# Fitting a minibinder to an IS66 family transposase

A methionine sits just past a turn in our target, a lone sulfur-bearing side chain in a site rich in leucine and isoleucine. The target is an IS66 family transposase from Cyanophyceae, possibly just one domain of it, and we approach it with a 94-residue minibinder.

Here is the target: MTQKIIESDKLISNLLQTIEPKGIADESMRHTVEILLNLIEQLQSEVKELRAENQRLRDHSSILR

And here is the starting binder: DDLRFFRLYLLLFRVDILIDALEYIKDIAKARAARHPDPDTLRAYAIISIIYDIVIRIRDRIYDLLPEAAGDGDDDDDDERRRRRRRRRRRRLR

Nothing here is measured: the structures are predicted, and every effect on binding is a computational judgment drawn from how a model scores the interface. Each step alters the best design so far, the incumbent, and is compared with it. Changes always refer to the binder, which meets the target with two helices.

## The turn and the helical faces

We begin with D40E, on the binder's second helix, where the aspartate rests against A25 in the target's turn. The variant underperforms in silico. Glutamate touches the same alanine, so its extra length finds no new partner, and the contacts don't explain the loss.

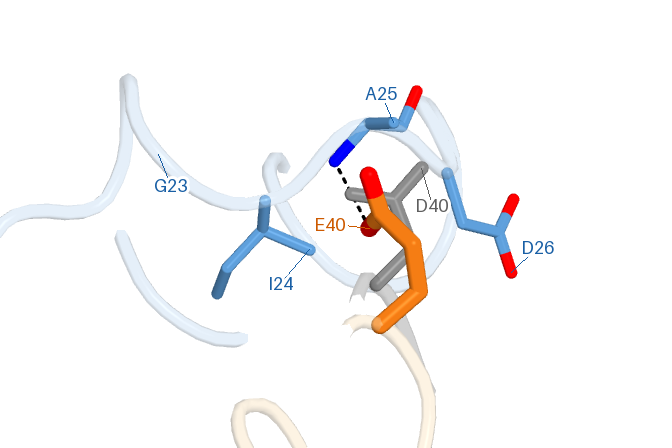
D40E beside target G23, I24, A25 and D26, with the old side chain gray, the new one orange and the target's residues blue. These views use one predicted model apiece and draw its polar contacts as dashes; only those that persist from model to model count as bonds in the text.

Next come R7V, R57M and I58V together. Binder R7 lies against target L50, R57 against target L11 and I12, and I58 against target L43 and Q44. The trio is inferior by the score. The new V7 keeps its partner, but M57 holds only target I12, and V58 just grazes target I12 and V47. Binder L8 also leaves target L50. Thinner packing is a plausible cause, though we can't blame any one change.

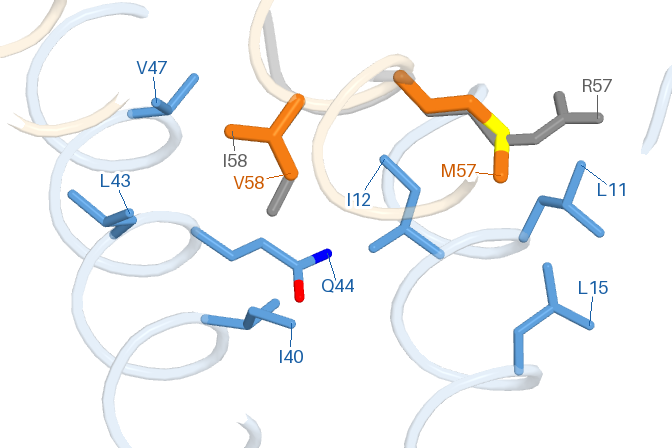
R57M and I58V among target L11, I12, L43, Q44 and V47.

Now take L11W, on the first helix, where the leucine meets target E46 and V47. It underperforms in silico. Tryptophan contacts target L43, E46 and L50 but gives up V47, and the salt bridge to target E46 passes from binder R14 to R7. The large ring seems to rearrange a patch that leucine already fits.

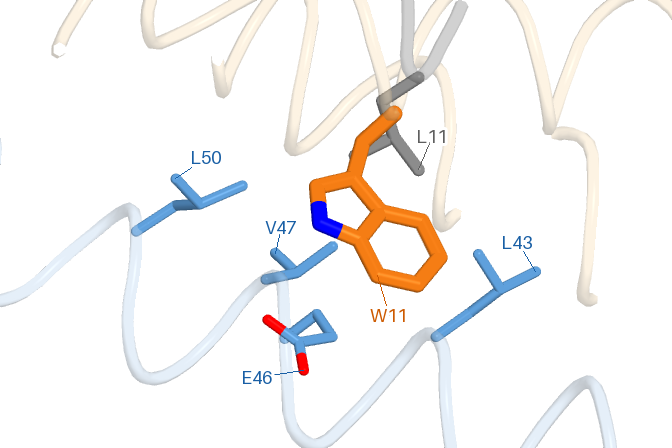
L11W with target L43, E46, V47 and L50.

A44N takes us back toward the turn, where the binder's alanine only brushes target I24 and our methionine, M29. This design is superior by the score and becomes the incumbent. Asparagine settles against M29, probably because it is long enough to reach and polar enough for the rim of the site. The gain comes even though binder D40 leaves target A25 and binder I51 leaves target I40.

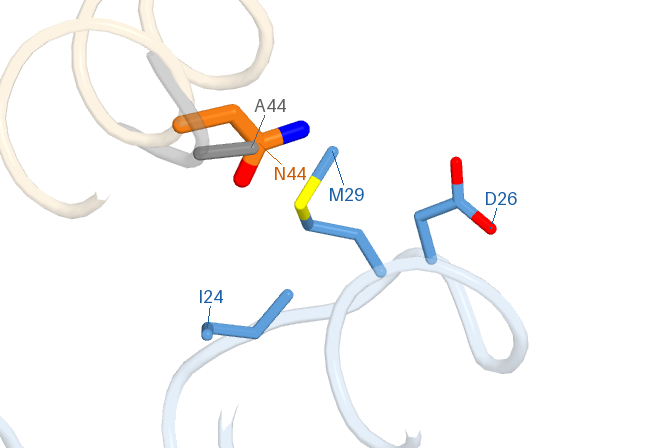
A44N near target I24, D26 and M29.

The next step combines L11M, I48H and L65K. Binder L11 touches target E46 and V47, I48 covers target M29, and L65 lies on target L50 and R51. By the score, the result is inferior. The methionine adds target L50, histidine shifts to target V33, and lysine brings a positive charge close to target R51. New contacts form around the turn, but binder R4 loses its hydrogen bond to target N54 and R7 its salt bridge to target E49. Charge repulsion is one suspect among several.

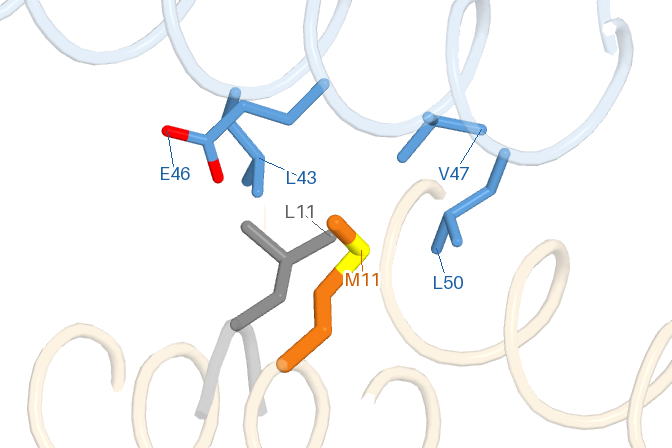
L11M alongside target L43, E46, V47 and L50.

## The hydrophobic middle

What about I54Y? This isoleucine sits in the middle of the second helix, against target L15, L16 and I40. The design underperforms in silico. Tyrosine picks up target I12 but drops L15, and binder R57 loses target L11. I read this as a ring too bulky to sit there without disturbing its neighbors.

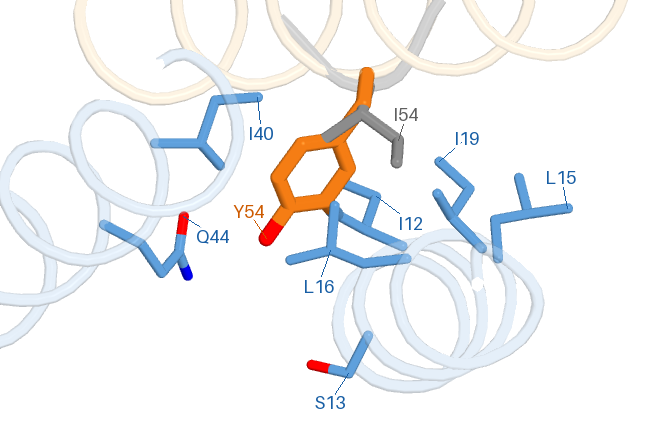
I54Y amid target I12, L15, L16 and I40.

Next door we try V55N, replacing a valine that leans on target I40. The score rates it inferior. Asparagine makes only glancing contact with target I40 and L43, and a polar amide is probably a poor substitute for valine against such oily partners.

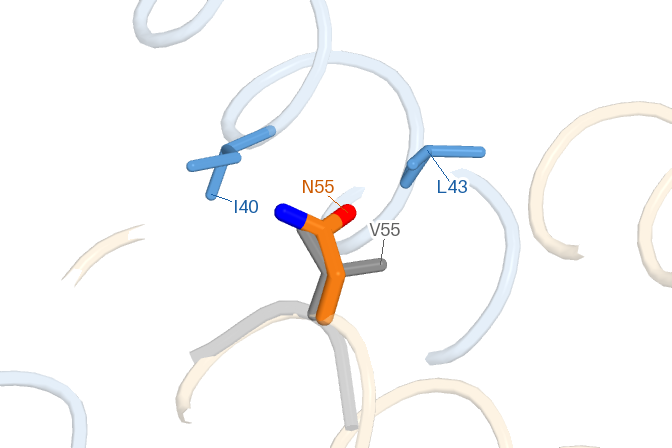
V55N facing target I40 and L43.

Then we have L8M, R43L and I58T. In the incumbent, L8 touches target L50, R43 hydrogen-bonds to the backbone of target G23, and I58 rests on target L43. The variant comes out about level in silico, so the incumbent stays. Methionine keeps target L50, leucine loses the backbone bond, and threonine makes a hydrogen bond to target Q44. Gains and losses may cancel, but a small polar residue at binder position 58 is tolerable in this company.

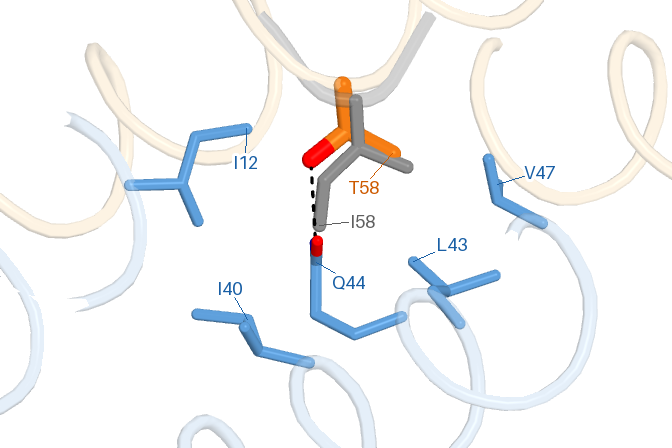
I58T with target I40, L43, Q44 and V47.

## The target's outer ends and first helix

Consider R4E, R43Q and R61F. Binder R4 hydrogen-bonds to target N54 and lies on target L57, R43 holds the target's G23 backbone, and R61 skims target S8, V47 and R51. This set underperforms by a wide margin in silico. Glutamate lands near the like-charged target E53, glutamine loses the backbone bond, and phenylalanine settles on target S8 and I12. Repulsion and lost hydrogen bonds could account for it, though the ring's share is unknown.

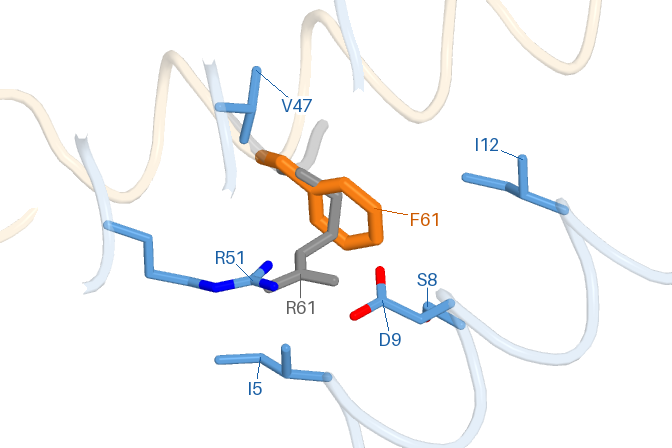
R61F near target S8, I12, V47 and R51.

I47V, I50V and I54T each shorten an isoleucine. Binder I47 contacts target I19, I24 and V33, I50 contacts target L15 and I19, and I54 contacts target L15, L16 and I40. The design is far inferior by the score. The valine at 47 loses target I24, the one at 50 keeps its partners, and threonine trades target L15 and I40 for I12. Trimming these neighbors at once, while adding a hydroxyl among them, likely weakens the hydrophobic core.

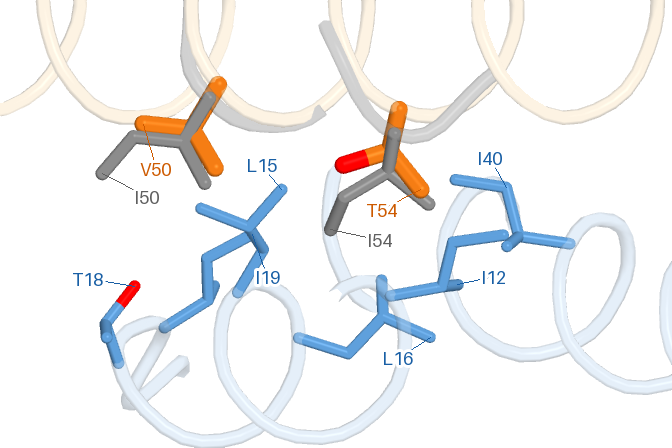
I54T and I50V against target I12, L15, L16, I19 and I40.

Now we try D1R, L8F and I50Q. At the binder's tip, D1 hardly reaches target L57, while L8 sits on target L50 and I50 on target L15 and I19. In silico, the combination underperforms. Arginine finds no stable partner, and phenylalanine only skims target L50. Glutamine keeps target I19 and hydrogen-bonds to target T18 and the L15 backbone, but binder I47, I54 and I58 each lose a hydrophobic contact. The new bonds apparently don't repay the lost packing.

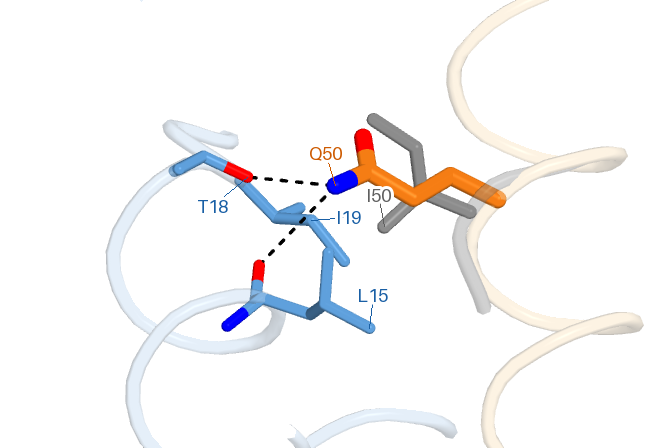
I50Q beside target L15, T18 and I19.

R61Q replaces the arginine that hovers near target S8, V47 and R51. It outperforms the incumbent in silico and takes its place. Glutamine hydrogen-bonds to target S8 and D9. A neutral amide likely suits this polar patch because it makes those bonds while removing a positive charge from the vicinity of target R51.

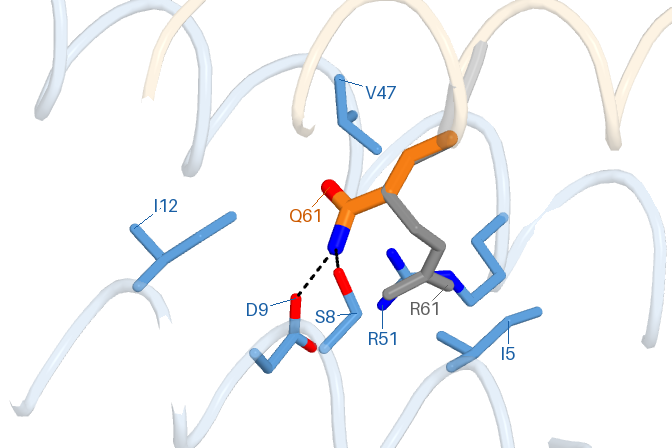
R61Q with target S8, D9 and R51.

## Around the central groove and its edges

We return to the isoleucine against target L15, L16 and I40, this time with I54V. The score is essentially unchanged, and we keep the incumbent. Valine retains those partners and adds target I12. Unlike tyrosine or threonine, it is both compact and wholly nonpolar, which seems to be what this spot accepts.

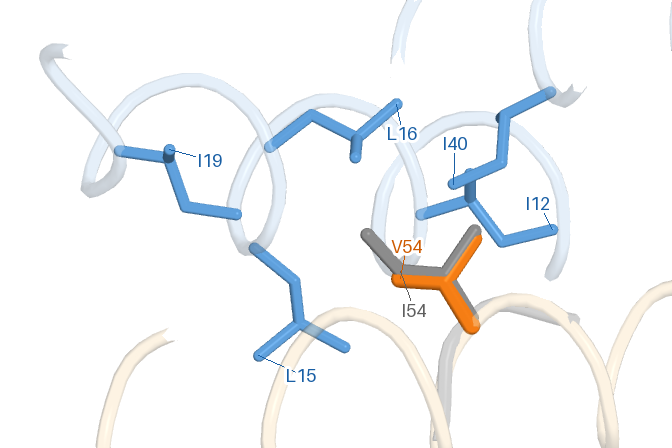
I54V among target I12, L15, L16 and I40.

One helical turn along, I58D replaces the isoleucine resting on target L43. It is far inferior by the score. The model cannot place the aspartate with confidence, so we have no contacts to read. Since threonine was tolerated here alongside other changes, the likely trouble is burying a full charge among hydrophobic residues.

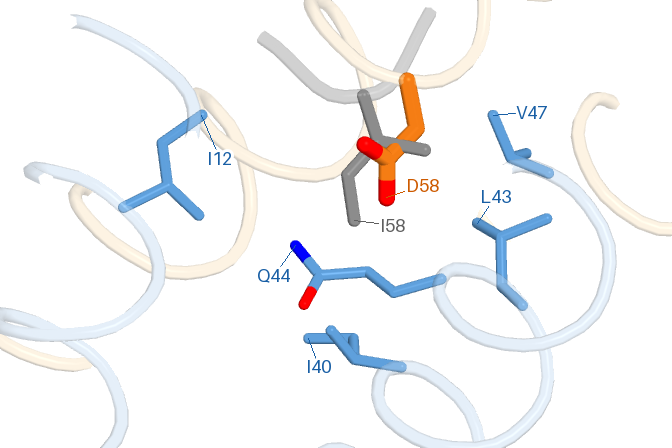
I58D in the vicinity of target I40, L43, Q44 and V47.

On the first helix, I25L alters a residue that scarcely meets target T32. It ties in silico and is not kept. Leucine is just as marginal a contact, although binder R43 now also lies against target G23. Swapping similar side chains at the fringe probably matters little.

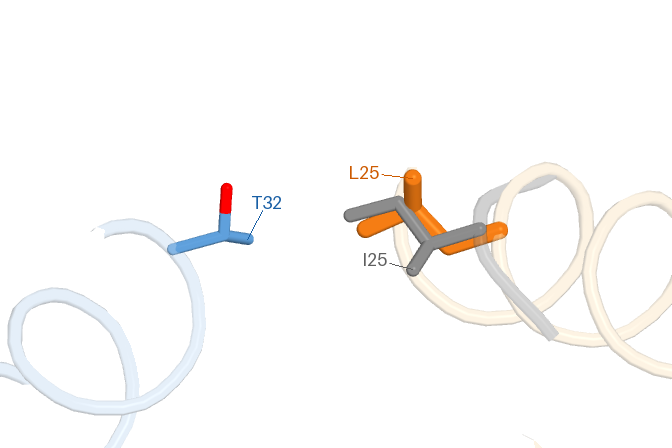
I25L next to target T32.

Now combine R4L, I47T and I54V. In the incumbent, R4 touches target L57, I47 touches target I19, I24 and V33, and I54 touches target L15, L16 and I40. The variant is superior by the score and becomes the incumbent. Leucine spreads across target L50, E53, N54 and L57, threonine keeps target I19 and V33, and valine again adds target I12. Because I54V alone was neutral, the gain probably involves the other changes. The leucine's broader packing is an attractive explanation, but no variant isolates it.

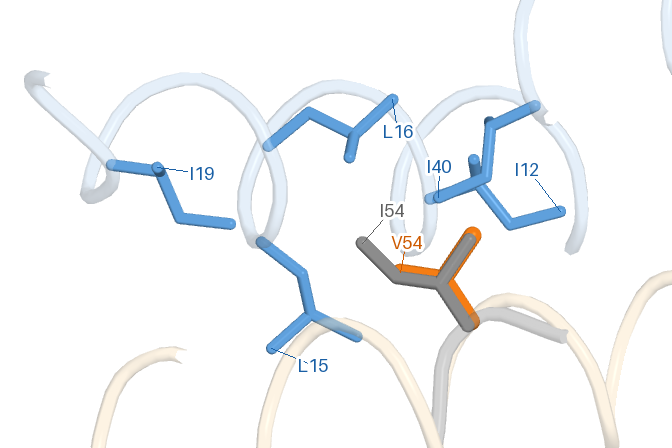
I54V surrounded by target I12, L15, L16, I19 and I40.

## The whole interface

That design is the best overall, carrying R4L, A44N, I47T, I54V and R61Q. It is far superior to the start by the score, and its interface is predicted with confidence.

Its sequence is: DDLLFFRLYLLLFRVDILIDALEYIKDIAKARAARHPDPDTLRNYATISIIYDVVIRIRDQIYDLLPEAAGDGDDDDDDERRRRRRRRRRRRLR

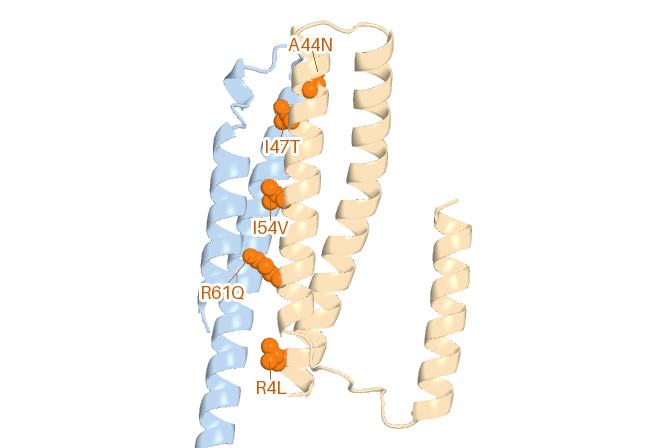
The whole final complex, with the target pale blue, the binder pale orange and side chains that differ from the start as orange spheres.

So what does this target want? The predictions favor an aliphatic core, with binder I50, I51, V55, I58 and isoleucine or valine at 54 covering target I12, L15, L16, I19, L36, I40 and L43. On the first helix they favor leucines at 8 and 11, and probably at 4, along the target's stretch from E46 to L57.

At the edges, they favor neutral amides: binder N44 against target M29, beside the binder's I48, and Q61 bonding to target S8 and D9. The best model also holds binder R43 on the target's G23 backbone, with salt bridges from binder R7, R14 and D64 to target E49, E46 and K4 respectively.

They disfavor large rings at binder positions 11 and 54, asparagine at 55 and, strongly, aspartate at 58. Less certainly, because those changes came in groups, they argue against shrinking several core residues into a more polar patch, and against putting like charges beside target R51 or E53.